# Designing a nanobody against ribonuclease P subunit p14

The target is a putative ribonuclease P protein subunit, p14, from the sea cucumber Stichopus japonicus, and the sequence may cover just one domain.

Target: MEGEFERIVLKSPQYHYMMVQLDLFGAKANFDSDLFKNLIMKALKGLHGDVGGSISVDIIRFEKKSLKSILRVPSIGLVKVWSALTLYSSHNDKPCHFKVSKVSPHLPSLSVNSRDFTSELLLEKV

Starting nanobody: EVQLVESGGGVVQPGGSLRLSCVASRIIVSFHLMAWYRQTPGNQRDWLATIDIFDKLFYADSVKGRFTVSRDNAKNTVYLQMNSLRPEDTALYYCRDAFGDYWGQGTLVTVSS

Predicted structure:
Amino acid sequence: MEGEFERIVLKSPQYHYMMVQLDLFGAKANFDSDLFKNLIMKALKGLHGDVGGSISVDIIRFEKKSLKSILRVPSIGLVKVWSALTLYSSHNDKPCHFKVSKVSPHLPSLSVNSRDFTSELLLEKV
Amino acid sequence: EVQLVESGGGVVQPGGSLRLSCVASRIIVSFHLMAWYRQTPGNQRDWLATIDIFDKLFYADSVKGRFTVSRDNAKNTVYLQMNSLRPEDTALYYCRDAFGDYWGQGTLVTVSS
């Protein structure tokens, strides 16, 4: 029933992908992907309470040196995640900022240059 | 397009003071995460101070107690008050809007004995 399956799949995207970089304003930090995700979830709970904290955010790629990442978020939670990241401004009494550079329902469309996409996304697996 | 214009740089003796200004256009500074940086030749820009949308103030340890960030919303301007200046404070000083990642052209501060 491939044709019937394809009709069923022609719905709105289930997920969006966000290219996000944490800017620590020059401070040096040894973040791993777990700490990075903990900050994201802290931002969500801080702005949206338990509703924000229940949004399933997955780190698809993470690069320790640059603090660049690709997040996968449920499409229905995208606005809450985006707003929480944008407004989050401090960690341990130091300034920080989650810079959201791209948002797309498709992972390949997050590339600025398709040739450079893999080199920027050779991040620590999560 | 967003423009940030720094001014108030100049030559000052050690122990002296300067106030830098950053006048913004096409953003409202009170709704943005505004920061000051400085840069010496051959080096990356060093963060100095940040004022967030809730007026929370952050300072680098190297300038804490000597520098003060503030803003005047009526003039859409962010300030950096620099006191007790030292020769190592000599640099090009930049204003940044961290939300949009916009930078000014910089204003030069020279502290010489």
């Amino acid at each position: 029933m491939e044709g019937e399956f394809e009709r069923i799949v022609l719905k709105s995207p289930q997920y969006h992908y966000m290219m996000v970089q944490l800017d620590l304003f020059g401070a040096k930090a040894n973040f791993d992907s777990d700490l990075f995700k903990n900050l994201i979830m802290k931002a969500l709970k801080g702005l949206h309470g338990d509703v924000g904290g229940s949004i399933s955010v997955d780190i698809i790629r993470f690069e320790k040196k640059s603090l660049k990442s690709i997040l996968r978020v449920p499409s229905i939670g995208l606005v809450k995640v985006w707003s929480a990241l944008t407004l989050y401004s401090s960690h341990n009494d130091k300034p920080c900022h989650f810079k959201v550079s791209k948002v797309s329902p498709h992972l390949p469309s997050l590339s600025v240059n398709s040739r450079d996409f893999t080199s920027e996304l050779l991040l620590e697996k999560v | 397009e967003v423009q940030l214009v720094e001014s108030g740089g100049g030559v000052v003796q050690p122990g002296g003071s300067l106030r830098l200004s950053c006048v913004a256009s096409r953003i409202i500074v009170s709704f943005h995460l505004m920061a000051w940086y400085r840069q010496t030749p051959g080096n990356q820009r060093d963060w100095l101070a940040t004022i967030d949308i809730f007026d929370k103030l952050f300072y680098a340890d190297s300038v804490k107690g000597r520098f003060t960030v503030s803003r005047d919303n009526a003039k859409n301007t962010v300030y950096l008050q620099m006191n007790s200046l030292r020769p190592e404070d000599t640099a090009l000083y930049y204003c940044r809007d961290a939300f949009g990642d916009y930078w000014g052209q910089g204003t030069l501060v020279t502290v010489s004995s």

The target site comprises Thr86 and Leu87 in a helix, Asp23, His97 and Lys99 in strands, and Phe25, Ser89, Ser90, Asp93, Lys94 and Pro95 in loops. Numbering is sequential along each chain and follows no antibody scheme.

All structures and outcomes here are computed predictions, untested by experiment. Each design makes swaps in the current lead, the best binder so far. We begin with the starting nanobody, which the model cannot place confidently on the target.

## Ala35Ser and Phe99Asn

Problem: In the model, do Ala35Ser in CDR1 and Phe99Asn in CDR3 tighten or loosen the complex?

Solution: They loosen it. Both swaps make a hydrophobic side chain polar, but neither design has a reliable pose, so contacts cannot explain the result.

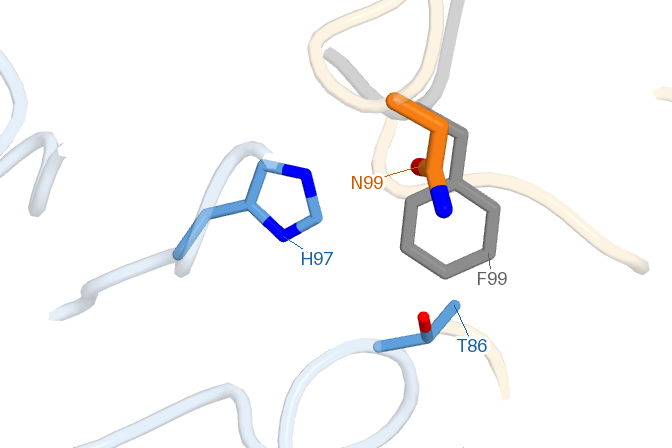
Phe99Asn beside target Thr86 and His97, with the old side chain gray, the new one orange and target residues blue. The close-ups each come from a single predicted structure, whose polar contacts are dashed; only those that persist from model to model count as bonds in the text.

## Leu33Asp

Problem: Does Leu33Asp in CDR1 bring stronger predicted binding than the current lead has?

Solution: No, predicted binding weakens. A charge is costly to bury, but with the pose uncertain before and after, that explanation is only a guess.

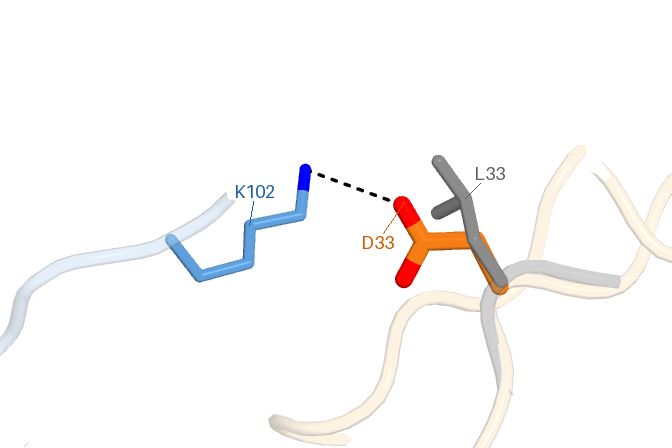
Leu33Asp near target Lys102, with the old binder laid onto the new pose.

## Thr50Val, Ala98Gly and Phe99Gln

Problem: What should we expect from Thr50Val in CDR2 with Ala98Gly and Phe99Gln in CDR3?

Solution: Probably diminished binding. The binder gives up a hydroxyl, a methyl group and an aromatic ring. It still has no dependable placement, and we cannot separate the three effects.

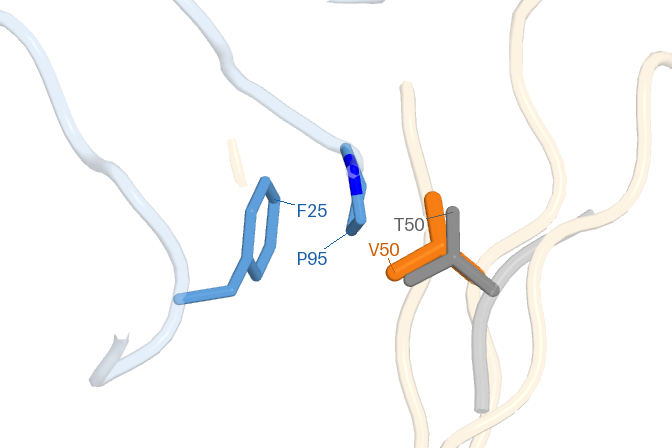
Thr50Val with target Phe25 and Pro95.

## Phe58Leu

Problem: In short, what is the expected effect of Phe58Leu in CDR2?

Solution: It is expected to enhance binding greatly. The binder now takes a definite pose, with Leu58 against the target loop at Asp93, Lys94 and Pro95. A smaller, branched hydrophobic side chain may fit there better than a rigid ring. This design becomes the current lead.

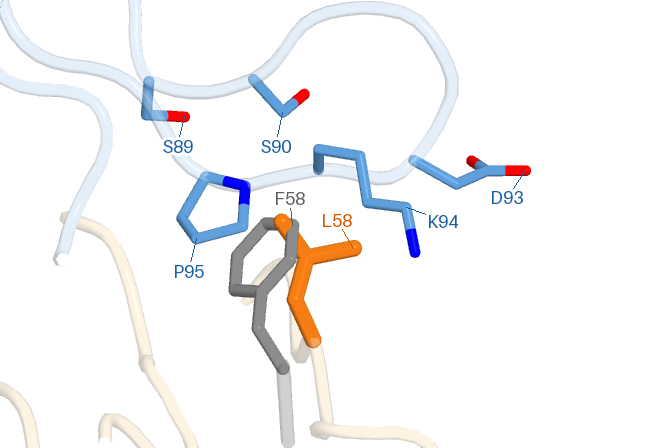
Phe58Leu with target Ser89, Ser90, Asp93, Lys94 and Pro95.

## Phe99Ile

Problem: Does Phe99Ile in CDR3 tighten or loosen the modelled complex?

Solution: It loosens it. The binder's Phe99 lies against target Thr86 and His97, whereas isoleucine only grazes His97. Hydrophobicity alone seems insufficient, and the reach and flat face of a ring probably matter.

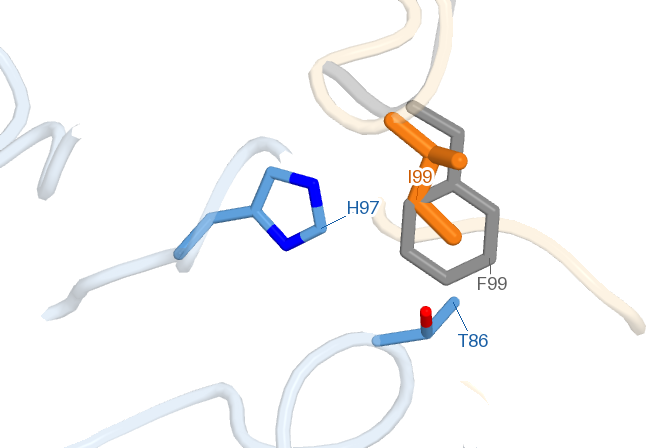
Phe99Ile with target Thr86 and His97.

## Leu33Ala and Asp55Gly

Problem: Do Leu33Ala in CDR1 and Asp55Gly in CDR2 strengthen predicted binding?

Solution: No, it weakens sharply, and the pose becomes uncertain. In the current lead, Leu33 nestles against target Phe25, Ser89 and His97, while Asp55 has no consistent partner on the target. Shortening the leucine is the likelier cause, though glycine could also make CDR2 floppier.

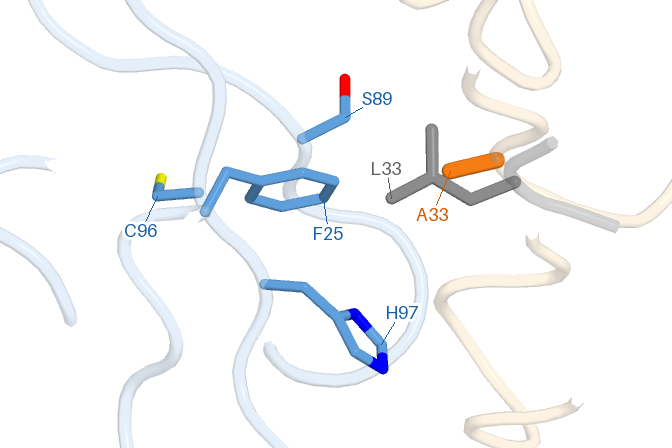
Leu33Ala with target Phe25, Ser89, Cys96 and His97.

## Leu33Thr and Ala35Pro

Problem: What is the likely outcome of Leu33Thr with Ala35Pro, both in CDR1?

Solution: Probably much diminished binding. The model can no longer place the binder reliably. Threonine is shorter and more polar than the leucine that meets target Phe25, Ser89 and His97. Proline may distort the backbone where Ala35 just brushes Phe25. Either could be responsible.

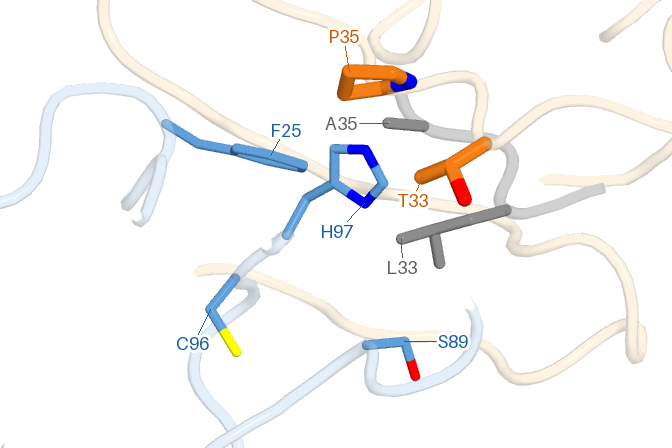
Leu33Thr and Ala35Pro with target Phe25, Ser89, Cys96 and His97.

## His32Arg and Phe99Tyr

Problem: Briefly, how should His32Arg in CDR1 and Phe99Tyr in CDR3 affect binding?

Solution: They are expected to enhance it. Tyr99 keeps an aromatic ring against target Thr86 and His97, and binder position 32 makes no lasting contact with either side chain. The contacts do not explain the gain or assign it to one swap. Both enter the current lead.

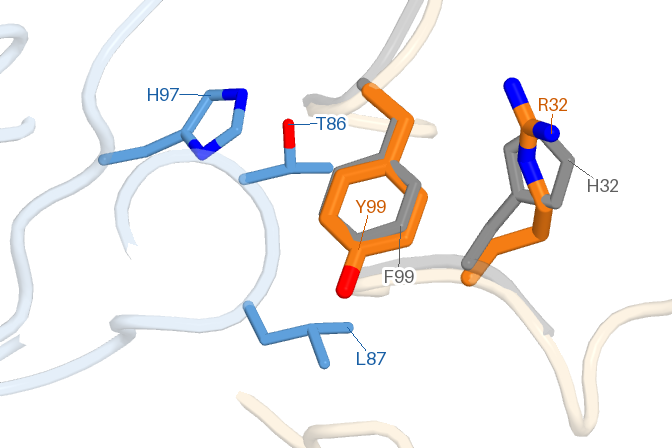
Phe99Tyr and His32Arg with target Thr86, Leu87 and His97.

## Asp52Ser, Leu58Gln and Asp101Gln

Problem: In the model, do Asp52Ser and Leu58Gln in CDR2, with Asp101Gln in CDR3, tighten or loosen the complex?

Solution: They loosen it greatly, leaving no trustworthy pose. In the current lead, Asp52 hydrogen-bonds to target Ser89, Leu58 rests against Ser90, Asp93 and Pro95, and Asp101 forms a salt bridge with target Lys99. Three interactions are disturbed at once, so we cannot rank their importance.

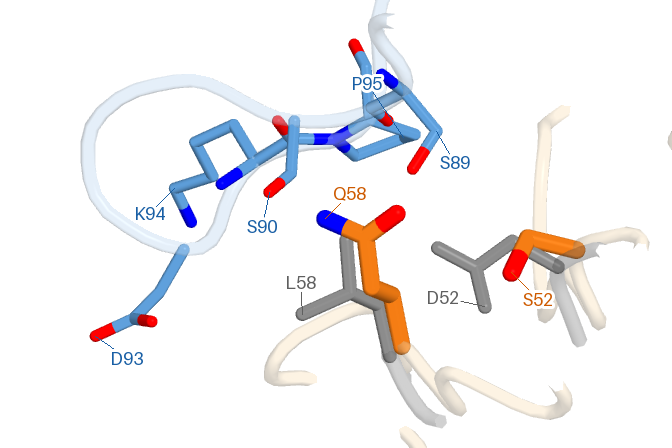
Leu58Gln and Asp52Ser with target Ser89, Ser90, Asp93, Lys94 and Pro95.

## Ala35Ile

Problem: Does Ala35Ile in CDR1 give stronger predicted binding?

Solution: No, it is far weaker. Isoleucine presses on target Phe25, which alanine only skims, but the binder's Tyr37 loses touch with that ring. The extra bulk may crowd the interface, although these contacts alone hardly explain so large a drop.

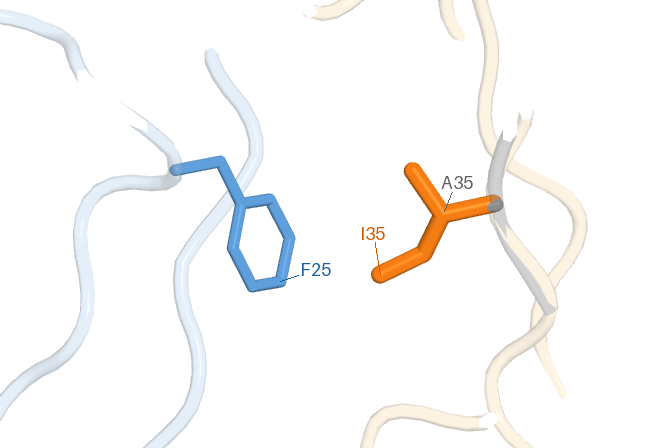
Ala35Ile with target Phe25.

## Val29Leu

Problem: What do we expect from Val29Leu in CDR1?

Solution: Probably unchanged binding. Neither side chain engages the target consistently, so the extra carbon apparently has little to act on. The current lead keeps Val29.

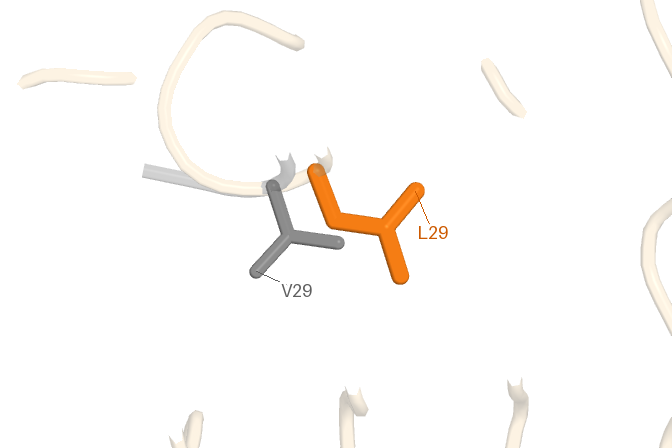
Val29Leu, with no target residue close enough to draw.

## Phe31Leu

Problem: What should Phe31Leu in CDR1 do to binding?

Solution: It is expected to have about no effect. Neither the ring nor its replacement holds a contact with the target. The current lead stays as it is.

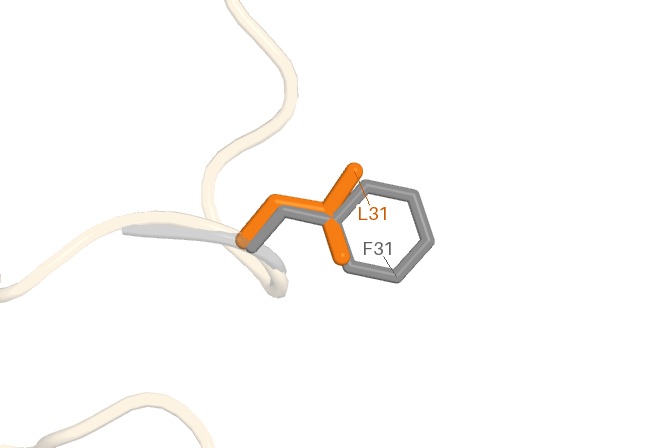
Phe31Leu, with no target residue near enough to show.

## Asp101Thr

Problem: Does Asp101Thr in CDR3 tighten or loosen the computed complex?

Solution: It loosens it greatly. Neutral threonine cannot keep aspartate's salt bridge to target Lys99 and finds no other partner. The binder's Leu58 also loses target Ser90, which suggests that the charge pair helps seat the whole binder.

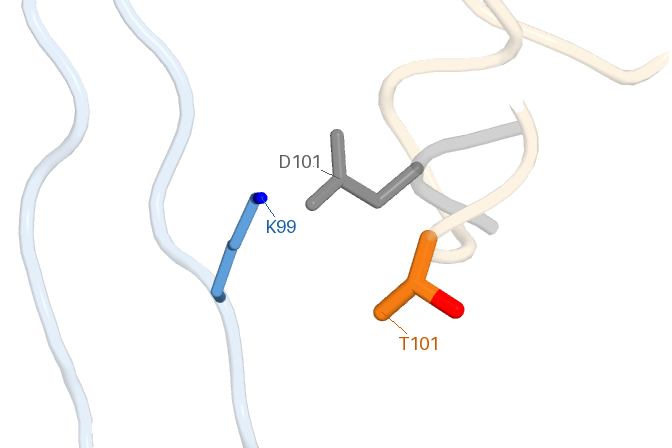
Asp101Thr with target Lys99.

## Lys56Asn

Problem: Is Lys56Asn in CDR2 predicted to bind more strongly than the current lead?

Solution: No, the two roughly match. Lysine's hydrogen bond to target Ser90 disappears, and asparagine makes no stable contact. Perhaps water substitutes readily for that bond. Lys56 stays.

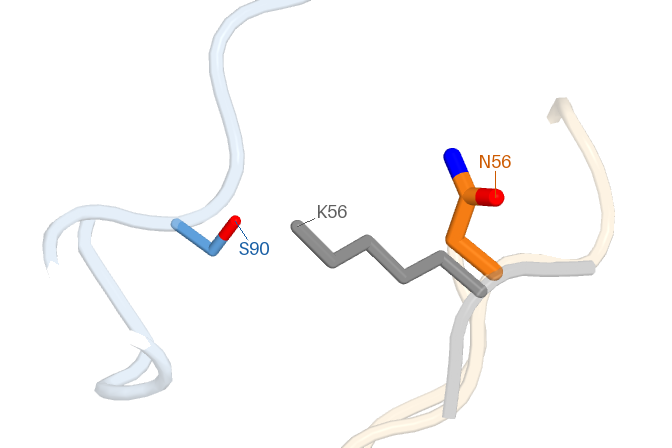
Lys56Asn with target Ser90.

## Leu58Ala and Tyr99Asn

Problem: What outcome is expected from Leu58Ala in CDR2 and Tyr99Asn in CDR3?

Solution: Probably much diminished binding. The pose is again uncertain. Alanine likely cannot span target Ser90, Asp93 and Pro95 as leucine does, and asparagine offers no ring to Thr86 and His97. The share of each swap is unknown.

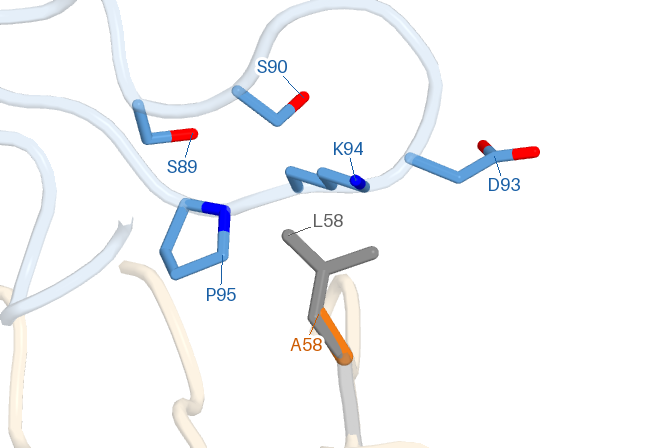
Leu58Ala with target Ser89, Ser90, Asp93, Lys94 and Pro95, the variant laid onto the earlier design's pose.

## Phe31Leu, Met34Leu and Ala98Val

Problem: In brief, what do we expect from Phe31Leu and Met34Leu in CDR1 with Ala98Val in CDR3?

Solution: They are expected to enhance binding. Valine keeps alanine's contact with target Phe25 and also reaches His97, although the binder's Leu33 and Tyr37 both lose Phe25. Binder positions 31 and 34 stay clear of steady contact, and Phe31Leu alone makes little predicted difference. Val98 is a plausible contributor, but Leu34 could act indirectly. All three swaps are kept.

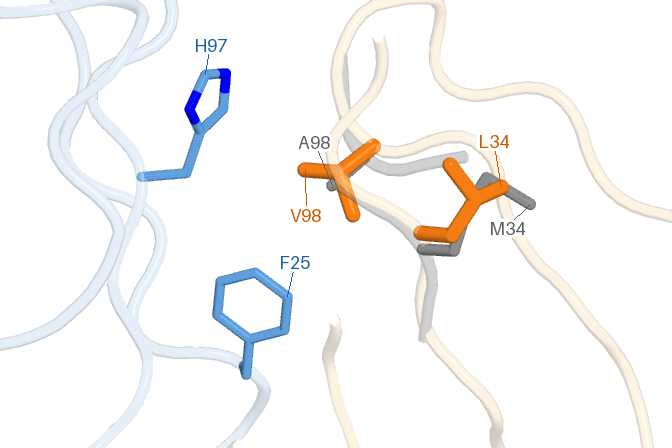
Ala98Val and Met34Leu with target Phe25 and His97.

## What this target wants from a binder

The best design carries Phe31Leu, His32Arg, Met34Leu, Phe58Leu, Ala98Val and Phe99Tyr. It has a confidently modelled interface and far better predicted binding than the start.

Final nanobody: EVQLVESGGGVVQPGGSLRLSCVASRIIVSLRLLAWYRQTPGNQRDWLATIDIFDKLLYADSVKGRFTVSRDNAKNTVYLQMNSLRPEDTALYYCRDVYGDYWGQGTLVTVSS

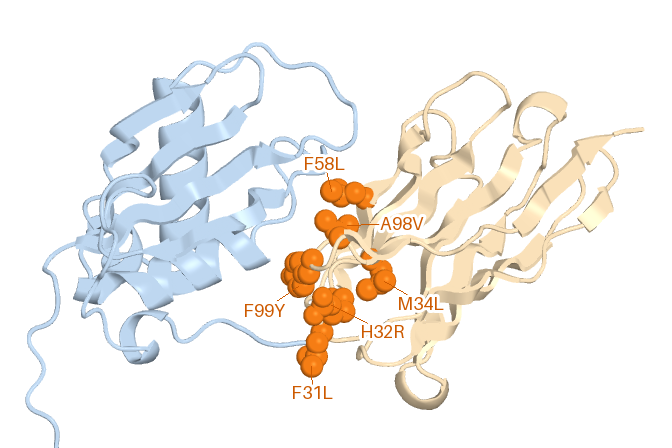
The final complex, with the target pale blue, the binder pale orange and side chains that differ from the start as orange spheres.

The predictions favor hydrophobic side chains of the right size. The clearest case is binder Leu58, against target Ser90, Asp93 and Pro95. They also favor an aromatic ring at binder position 99, over Thr86 and His97, leucine at 33, against Ser89 and His97, and probably valine at 98, against Phe25 and His97. Position 35 does best as alanine.

Other binder contacts are not tested singly: Trp47 meets target Phe25 and Pro95, Thr50 meets Phe25, and Ile53 and Phe54 cover Leu87. Binder Asp52 hydrogen-bonds to target Ser89, and binder Arg96 forms a salt bridge with target Asp23. The predictions also favor keeping Asp101, although its bridge to target Lys99 is not among the final contacts. Binder positions 29, 31 and 56 tolerate the swaps tried.

The predictions argue against phenylalanine at binder position 58, bulk at 35, a non-aromatic residue at 99 and loss of the charge at 101. Small or polar residues at 33 and 58 also fare poorly, though mostly in combination with other swaps.